# Nanobody designs against FAM136A, swap by swap

The target is protein FAM136A, from Tetrapoda; the sequence shown may be one domain of it.

Target: MAEEQQNRLQNAIDTMVKSLERDNIRKMQGKMFRCSAQCCEDNGASMQQVHHCIERCHTPLAQAQSLVTNELERFQNRLARCTMHCNDKAKDSFDSGSKEAQVKAQLEGCVIKCAEEHMNLIPSMTKKLKDALAQADK

Starting nanobody, numbered sequentially along the chain: QVQLQESGGGLVQAGGSLRLSCAGSGRGFSYQPVAWFRQAPGKEREFVSSIKWLGVGPVYRDSVKGRFTIARDNAANAVYLQMNSLKPEDTAVYYCAAYNQLFNLYYWGQGTQVTVSS

This is the structural model for those sequences.
Amino acid sequence: MAEEQQNRLQNAIDTMVKSLERDNIRKMQGKMFRCSAQCCEDNGASMQQVHHCIERCHTPLAQAQSLVTNELERFQNRLARCTMHCNDKAKDSFDSGSKEAQVKAQLEGCVIKCAEEHMNLIPSMTKKLKDALAQADK
Amino acid sequence: QVQLQESGGGLVQAGGSLRLSCAGSGRGFSYQPVAWFRQAPGKEREFVSSIKWLGVGPVYRDSVKGRFTIARDNAANAVYLQMNSLKPEDTAVYYCAAYNQLFNLYYWGQGTQVTVSS
């Protein structure tokens, strides 16, 4: 039950990340390589100047990496808070005398609901990330 | 769930080179951070290098900077550690680990032995 919901979440996020790479990040990576190649064409530049030039060319892709990673971390933190609340409620029920089987079923149902609610956030998260990546590409 | 398989370890003389591979299988591997750790006999496991999913800005332990290079090939579902100018103190079992950010879970490989003779 909970494992099936985790697999569904992982699969949905895999699909989102593949879409972001195909539609946005691949273009940014191509720009980075072309930018870096231009840095190497200045015969008057010092070795340090060439290295700094190339470093600057990596900024948009580094921003893309951070945008996706930060959003995934934020998503995980929200999910973790939801499941922590489930655990707190289960502990309260156990402490007030509910039977172990009932508490376990209550906990599992609560965690499944957390996963389902977070599945519903993925379309808007995808749109948010695509918009942010488009701006970083400018 | 992610499974990891290290390969490429072996015996090499000081100053030599080895390339370790970490083959990943399972959903999520292509965007999970991957790190190499190592553990010498009688010592604690220590961080060596890490790489995020787009390969920009890899991180290295100070003692391996300039000698080791981490690289990621998402088409092959693999992460590589190129180890140059090897020293006897690099002798250890090398482990790769993947971090699933969605669930705050770490997955470890079985390890590969690297032995550097003086």
């Amino acid at each position: 039950m909970a494992e099936e919901q985790q697999n569904r979440l992982q699969n949905a996020i895999d699909t989102m990340v593949k879409s972001l790479e195909r539609d946005n990040i691949r273009k940014m990576q191509g720009k980075m390589f072309r930018c870096s190649a231009q840095c190497c064409e200045d015969n008057g530049a010092s070795m340090q100047q060439v290295h700094h030039c190339i470093e600057r060319c990596h900024t948009p892709l580094a921003q893309a990496q951070s945008l996706v990673t930060n959003e995934l971390e934020r998503f995980q933190n929200r999910l973790a808070r939801c499941t922590m609340h489930c655990n707190d409620k289960a502990k309260d029920s156990f402490d007030s005398g509910s039977k172990e089987a009932q508490v376990k079923a209550q906990l599992e149902g609560c965690v499944i609901k957390c996963a389902e609610e977070h599945m519903n956030l993925i379309p808007s998260m995808t749109k948010k990330l695509k918009d942010a990546l488009a701006q970083a590409d400018k | 769930q992610v499974q990891l398989q290290e390969s490429g370890g072996g015996l090499v003389q000081a100053g030599g080179s080895l390339r370790l591979s970490c083959a990943g299988s399972g959903r999520g591997f292509s965007y999970q951070p991957v790190a190499w750790f190592r553990q010498a006999p009688g010592k604690e496991r220590e961080f060596v290098s890490s790489i995020k999913w787009l390969g920009v800005g890899p991180v290295y332990r100070d003692s391996v900077k300039g000698r080791f290079t981490i690289a990621r090939d998402n088409a092959a579902n693999a992460v590589y550690l190129q180890m140059n100018s090897l020293k006897p103190e690099d002798t250890a079992v090398y482990y790769c680990a993947a971090y699933n950010q969605l669930f705050n879970l770490y997955y470890w490989g079985q390890g590969t032995q690297v032995t550097v003779s003086s």

Every structure and every binding outcome described here is a computed prediction; nothing was measured at the bench.

## R27Y

The first design swaps R27, in CDR1 of the binder, for tyrosine, and predicted binding is weaker than for the starting nanobody. In this template, R27 lies against the target's N11. With Y27 the model no longer places the residue confidently at the interface. One inference is that a flexible polar chain suits the polar N11 better than a ring does. The starting nanobody remains the template.

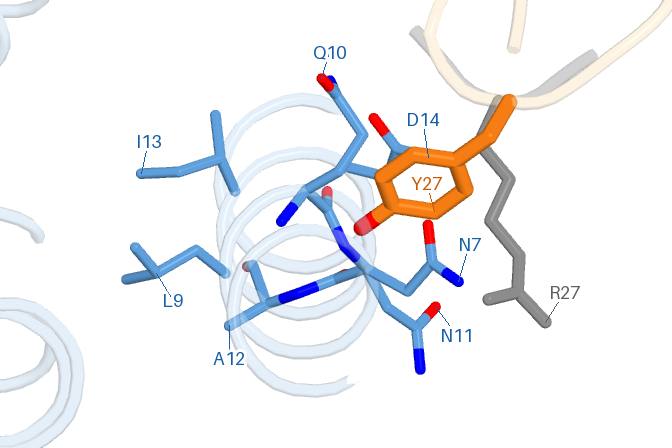
R27Y near the target's N11 and D14, with the old side chain in gray, the new one in orange and target residues in blue, the variant laid onto the earlier pose. Here and below, any dashes link polar atoms that lie close in one sampled model; the description keeps to bonds found in a majority of the models.

## G28I

Next door in CDR1, G28 becomes isoleucine, and the swap is predicted to be neutral. G28 has no side chain to offer; its backbone makes a hydrogen bond to the target's D14. That bond is not confidently modelled with I28, yet the score hardly moves. Perhaps this one contact contributes little on its own. The template stays as it was.

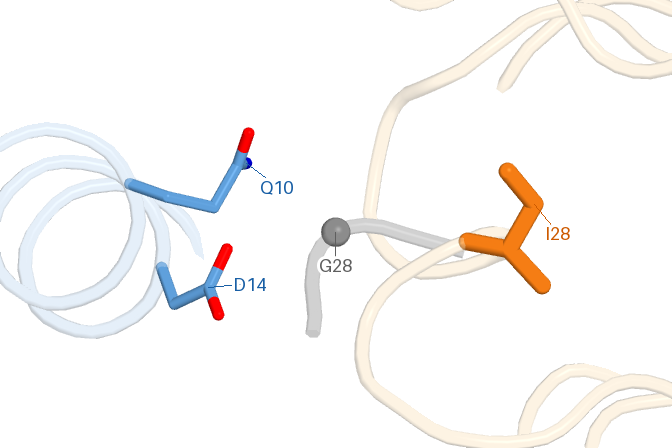
G28I beside the target's Q10 and D14, the variant laid onto the earlier pose.

## K52Y/G55I

This design changes two CDR2 residues, K52 to tyrosine and G55 to isoleucine, and it scores below the template. K52 rests against the target's Q65, while G55 only grazes the same residue. Neither replacement has a dependable placement in the model. Bulky, largely nonpolar side chains may be a poor match for polar Q65, but the pair was made together, so the loss can't be assigned to either swap. The template is kept.

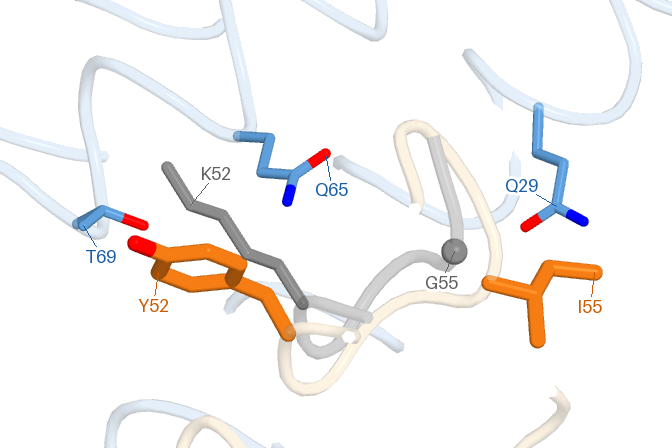
K52Y and G55I near the target's Q29, Q65 and T69.

## R27M/Y31D

Here two CDR1 residues change: R27 to methionine and Y31 to aspartate. The pair is predicted to be deleterious. Y31 is a busy residue in the template, hydrogen-bonding to the target's Q10 and D14 and packing against I13, D14, V17 and L72. R27 contributes its contact with N11. The model holds neither new side chain in a confident position. Losing the aromatic ring that covers I13, V17 and L72 is a likely part of the cost, though R27M may share the blame. The template does not change.

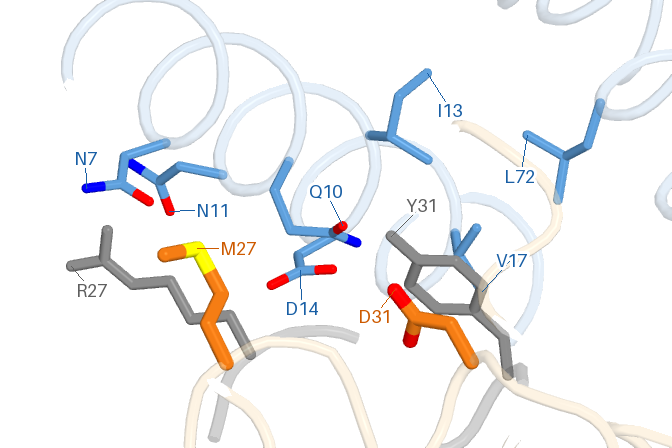
R27M and Y31D near the target's N11, I13, D14, V17 and L72, the variant laid onto the earlier pose.

## L54N

L54, in CDR2, is swapped for asparagine, and the result is inferior by the score. The leucine packs against the target's I25, L61 and Q65, and its backbone hydrogen-bonds to Q65. N54 has no confidently modelled contacts. As a single swap, this one isolates the position: a polar amide is probably a weak substitute for a nonpolar side chain beside I25 and L61. The template carries on unchanged.

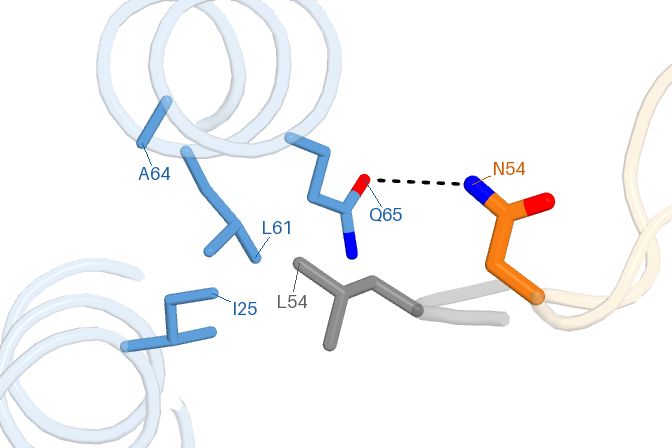
L54N near the target's I25, L61, A64 and Q65.

## G28D/L102F

This design joins G28D in CDR1 to L102F in CDR3, and it is expected to hurt binding. In the template, the backbone of G28 hydrogen-bonds to the target's D14, and L102 packs against Q10, I13 and F75. Neither contact set is recovered with confidence. Phenylalanine is larger than leucine, so crowding at 102 is one possibility, but G28D came along with it and the two effects can't be separated. The template stands.

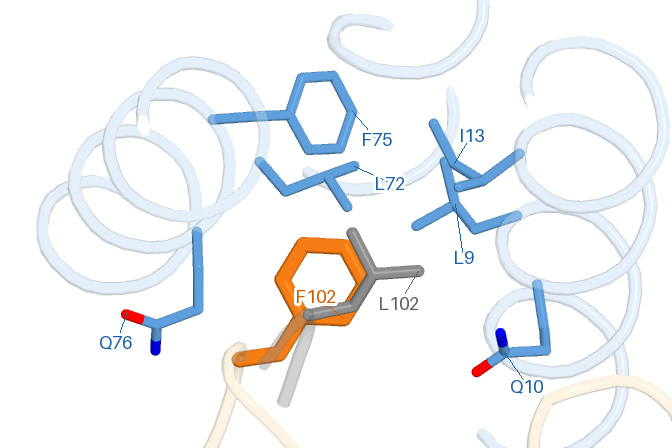
L102F near the target's Q10, I13, L72, F75 and Q76, the variant laid onto the earlier pose.

## L102G

The same CDR3 position now loses its side chain altogether, L102 becoming glycine, and predicted binding is far stronger. The packing on the target's Q10, I13 and F75 goes, and the backbone of G102 instead hydrogen-bonds to Q76 and T83. The whole binder shifts in the model. R27 now also packs on D14, S30 hydrogen-bonds to D14, and K52 forms a salt bridge with E73. Y31 gives up its hydrogen bonds to Q10 and D14 and its packing on L72. Removing the side chain may let the backbone come closer to the target, though with so much moving, no single contact can claim the gain. This design becomes the new template.

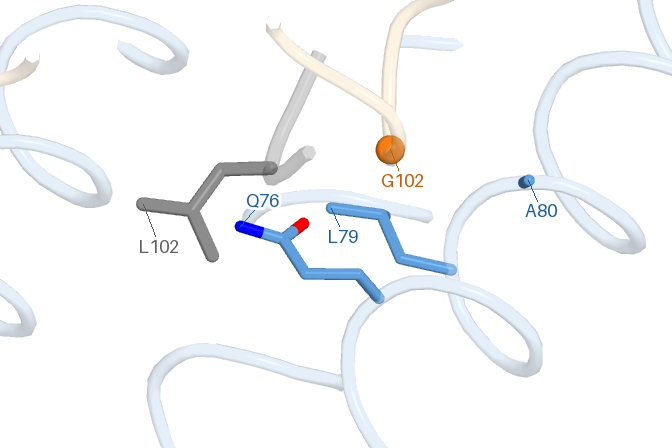
L102G near the target's Q76, L79 and A80, the old binder laid onto the new pose.

## R27Q/Q101K

This design swaps R27 in CDR1 for glutamine and Q101 in CDR3 for lysine, and it scores above the template. Q27 packs on the target's Q10 and N11, where R27 had packed on N11 and D14. K101 keeps the hydrogen bond to N77 that Q101 made, but not the packing on Q76. The backbone of G28 regains its hydrogen bond to D14. These changes are modest and don't clearly explain the improvement, nor do they show which swap matters more. Both are carried forward in the new template.

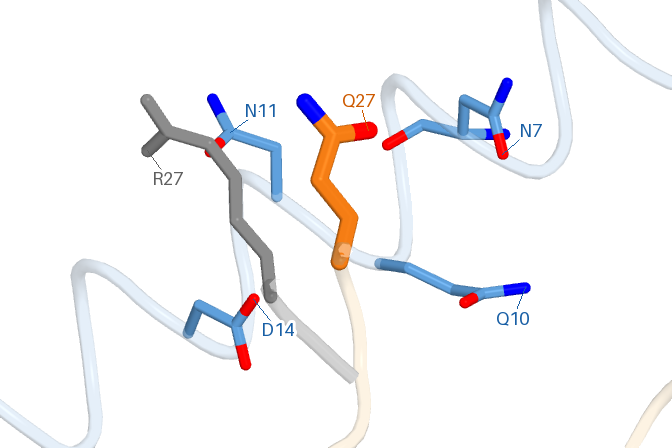
R27Q near the target's N7, Q10, N11 and D14.

## F29Y/F103N

F29 in CDR1 becomes tyrosine and F103 in CDR3 becomes asparagine; predicted binding is far weaker. F29 has only a marginal contact with the target's D14. F103 has much more to lose, since it packs against Q6, L9, L79, T83, V111 and A115. The model can't settle either new residue. A small polar side chain is likely a poor replacement for a large aromatic one on that mostly nonpolar surface, although F29Y was not tested separately. The template is retained.

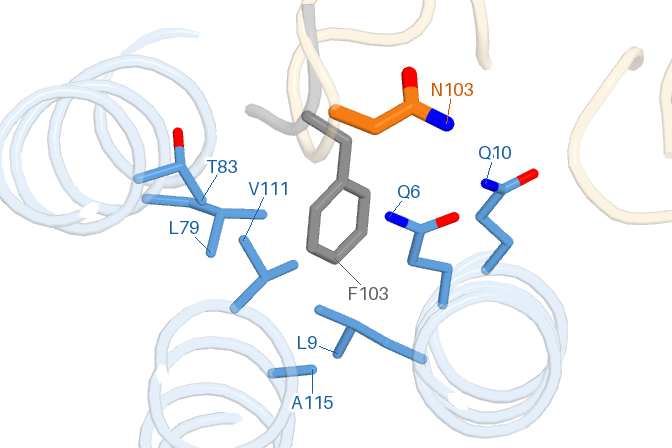
F103N near the target's L9, L79, T83, V111 and A115, the variant laid onto the earlier pose.

## L54W

CDR2 position 54 is revisited, this time with tryptophan, and the outcome is about level with the template. In the current pose L54 makes only slight contact with the target's I25 and Q65. W54 packs on both and on V68 as well, while neighboring W53 loses its packing on T69. Gain and loss may roughly cancel. The template keeps its leucine.

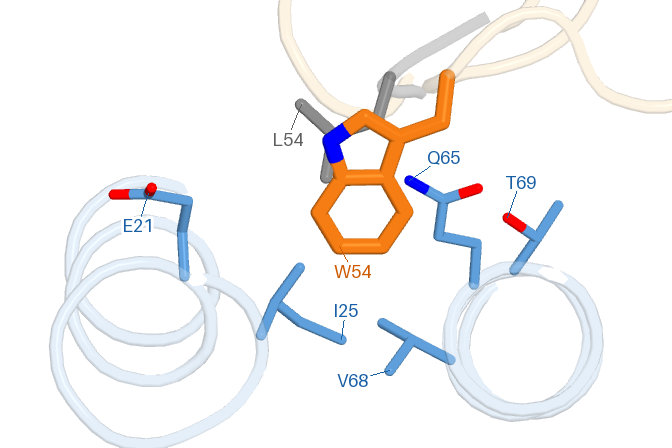
L54W near the target's E21, I25, Q65, V68 and T69.

## W53H/V56S

Two more CDR2 residues change, W53 to histidine and V56 to serine, and the design is inferior by the score. W53 packs on the target's V17, V68 and T69; H53 reaches T69 and L72 instead. V56 packs on Q65 and T69, whereas S56 keeps only a faint contact with T69. The backbone hydrogen bond from G28 to D14 also disappears. Both replacements are smaller and more polar, which probably suits V17 and V68 less well, but their shares can't be told apart. The template remains in place.

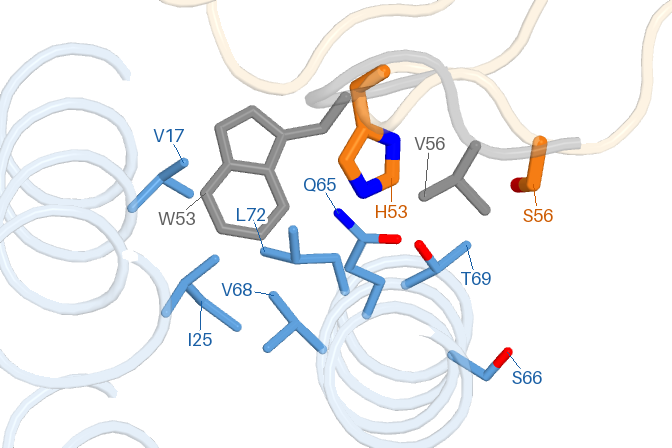
W53H and V56S near the target's V17, Q65, V68, T69 and L72.

## Q27R/G102L

This design puts the starting residues back at two positions, arginine at 27 and leucine at 102, while keeping K101. It is predicted to be strongly deleterious. Q27's packing on the target's Q10 and N11 and the G102 backbone hydrogen bonds to Q76 and T83 are no longer confidently modelled. L102G alone gave a large predicted gain, so a side chain at 102 is a plausible source of trouble, though Q27R may add to it. The template is not replaced.

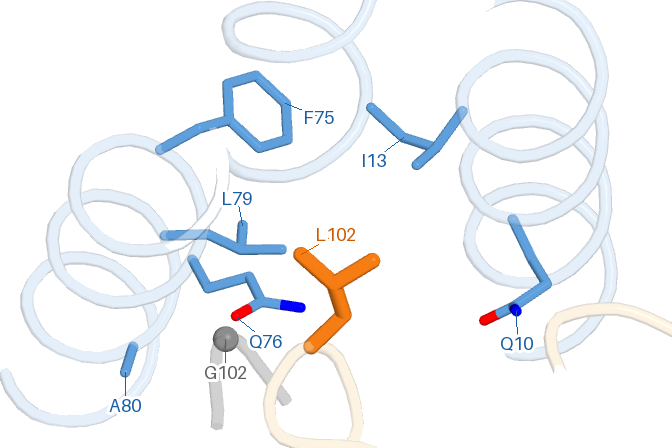
G102L near the target's Q10, I13, F75, Q76, L79 and A80.

## Y31N/N100T

Y31 in CDR1 becomes asparagine and N100 in CDR3 becomes threonine, and the design scores far below the template. Y31 packs against the target's Q10, I13, D14 and V17; N100 has just a light contact with Q10 and Q76. Neither new residue finds a reliable position. The missing aromatic ring beside I13 and V17 is the likelier cause, but N100T can't be ruled out. The template goes on as before.

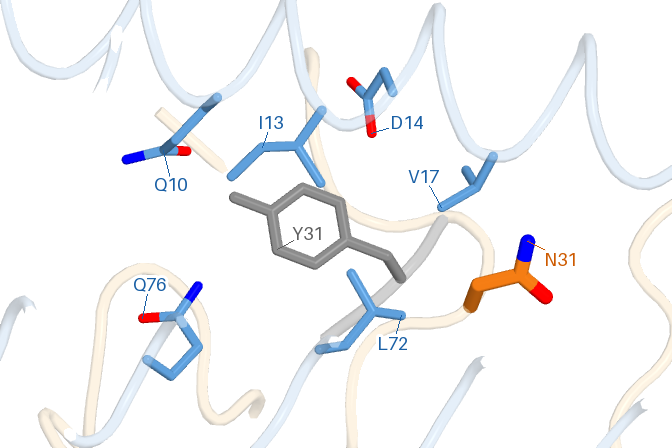
Y31N near the target's Q10, I13, D14 and V17, the variant laid onto the earlier pose.

## Q32M/L105K

Q32 in CDR1 becomes methionine and L105 in CDR3 becomes lysine, and the pair is predicted to be beneficial. Q32 scarcely meets the target's Q10, while M32 packs on it. Residue 105 has a marginal contact with Q6 both before and after. Q27 gains a hydrogen bond to N11, and the backbone of G28 loses its bond to D14. The methionine's added contact may help, but the swaps were not tried apart. Both enter the new template.

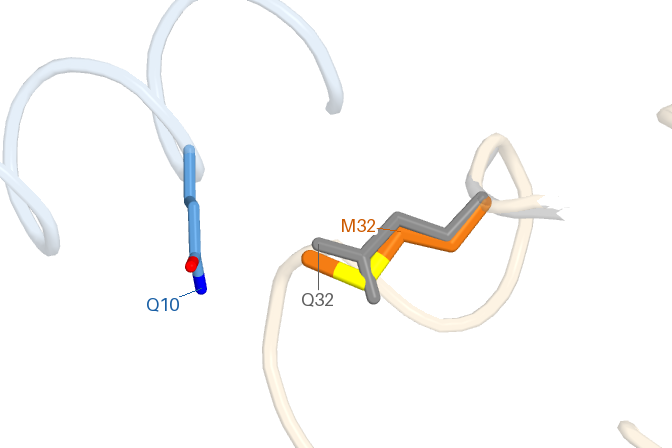
Q32M near the target's Q10.

## N100L/Y107F

Two CDR3 residues change, N100 to leucine and Y107 to phenylalanine, and predicted binding is weaker. N100 hydrogen-bonds to the target's Q10; L100 packs on Q6 and Q10 instead. Y107 hydrogen-bonds to both glutamines, whereas F107 just skims Q6. Q27 loses its hydrogen bond to N11, and M32 its packing on Q10. Polar glutamines probably favor partners that can hydrogen-bond, though the two swaps remain entangled. The template is unaltered.

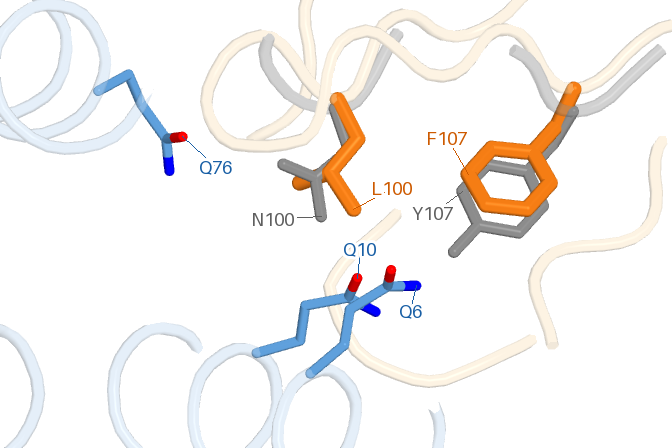
N100L and Y107F near the target's Q6, Q10 and Q76.

## N104G

N104, in CDR3, becomes glycine, and the swap is predicted to be neutral. Neither the asparagine nor the glycine holds a lasting contact with the target, which fits the lack of change. The template keeps N104.

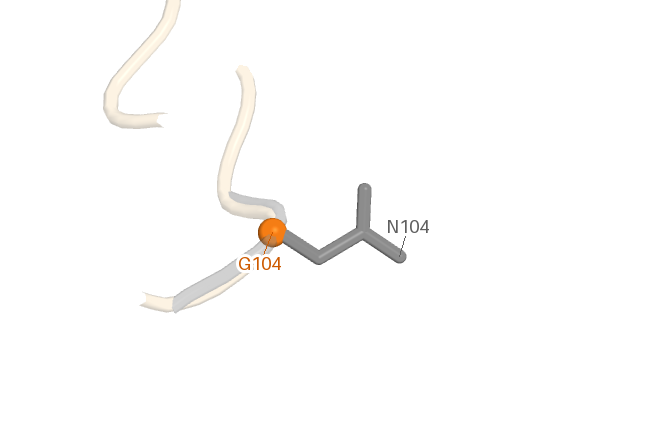
N104G, with no target residue close enough to be drawn.

## Y31E/F103I

Y31 in CDR1 becomes glutamate and F103 in CDR3 becomes isoleucine, and the design is expected to be far worse. Y31 packs on the target's Q10, I13, D14 and V17, and F103 on Q6, L9, L79, T83, V111 and A115. Confidence in both sets of contacts is lost. Both swaps remove an aromatic ring, a plausible shared cause; how much each contributes is unknown. The template holds.

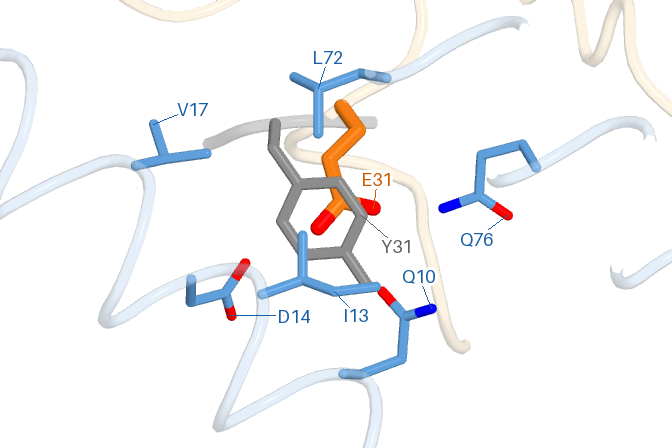
Y31E near the target's Q10, I13, D14, V17, L72 and Q76.

## G102R/F103S

Two adjacent CDR3 residues change, G102 to arginine and F103 to serine, and predicted binding is much weaker. The template's G102 backbone hydrogen bonds to the target's Q76 and T83, and the broad packing of F103, are not confidently reproduced. A bulky chain at 102 and a tiny polar one at 103 could each do harm, and this design can't apportion it. The template stays put.

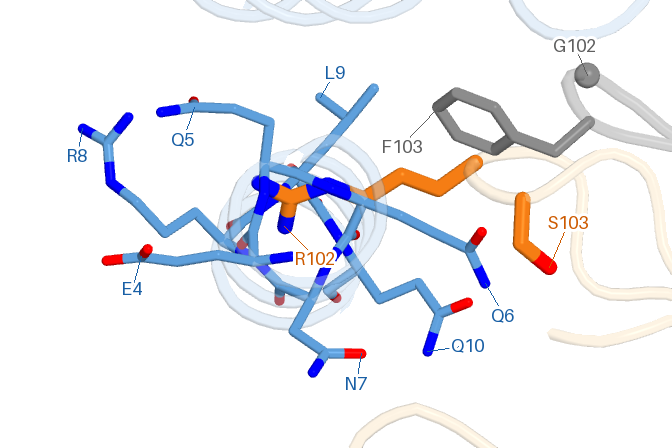
G102R and F103S near the target's Q6, L9 and Q10, the variant laid onto the earlier pose.

## The overall best

The best design by the score is the one made with Q32M/L105K. It differs from the starting nanobody by R27Q, Q32M, Q101K, L102G and L105K, and its predicted binding is far stronger.

Final nanobody: QVQLQESGGGLVQAGGSLRLSCAGSGQGFSYMPVAWFRQAPGKEREFVSSIKWLGVGPVYRDSVKGRFTIARDNAANAVYLQMNSLKPEDTAVYYCAAYNKGFNKYYWGQGTQVTVSS

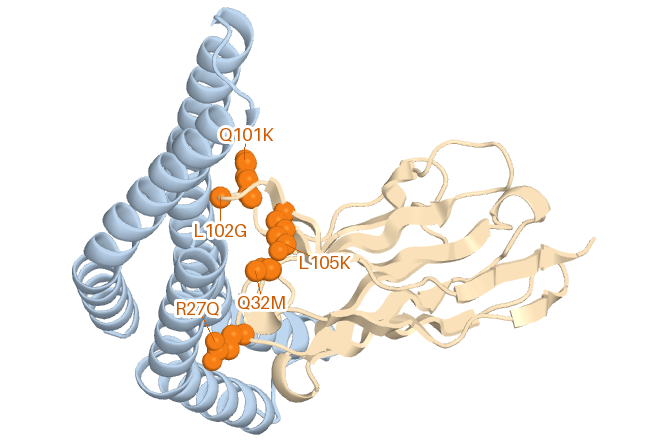
The whole final complex, with the target in pale blue, the binder in pale orange and the side chains that differ from the start as orange spheres.

## What this target wants from a binder

The predictions favor a nanobody that lays aromatic and nonpolar side chains over the target's helices and places polar groups around them. The clearest single lesson is at binder position 102: glycine alone brought a large gain, and every design with a larger residue there fared worse, though each of those carried a second swap.

At 103, phenylalanine covers the target's L9, L79, V111 and A115. Asparagine, isoleucine and serine all came with large predicted losses, always alongside another swap. Y31 shows the same pattern over I13 and V17, so an aromatic residue is favored there too, with the same doubt. In CDR2, W53 and V56 appear to want nonpolar bulk, while 54 accepts leucine or tryptophan but not, in the earlier pose, asparagine.

Polar partners belong near the target's glutamines and asparagines: Q27 by N11, N100 and Y107 by Q10, K101 by N77. K52 suits the acidic E73. Positions 28 and 104 look tolerant, since G28I and N104G were neutral. What the predictions advise against is bulk at 102, loss of the rings at 31 and 103, and small polar replacements where CDR2 meets nonpolar residues.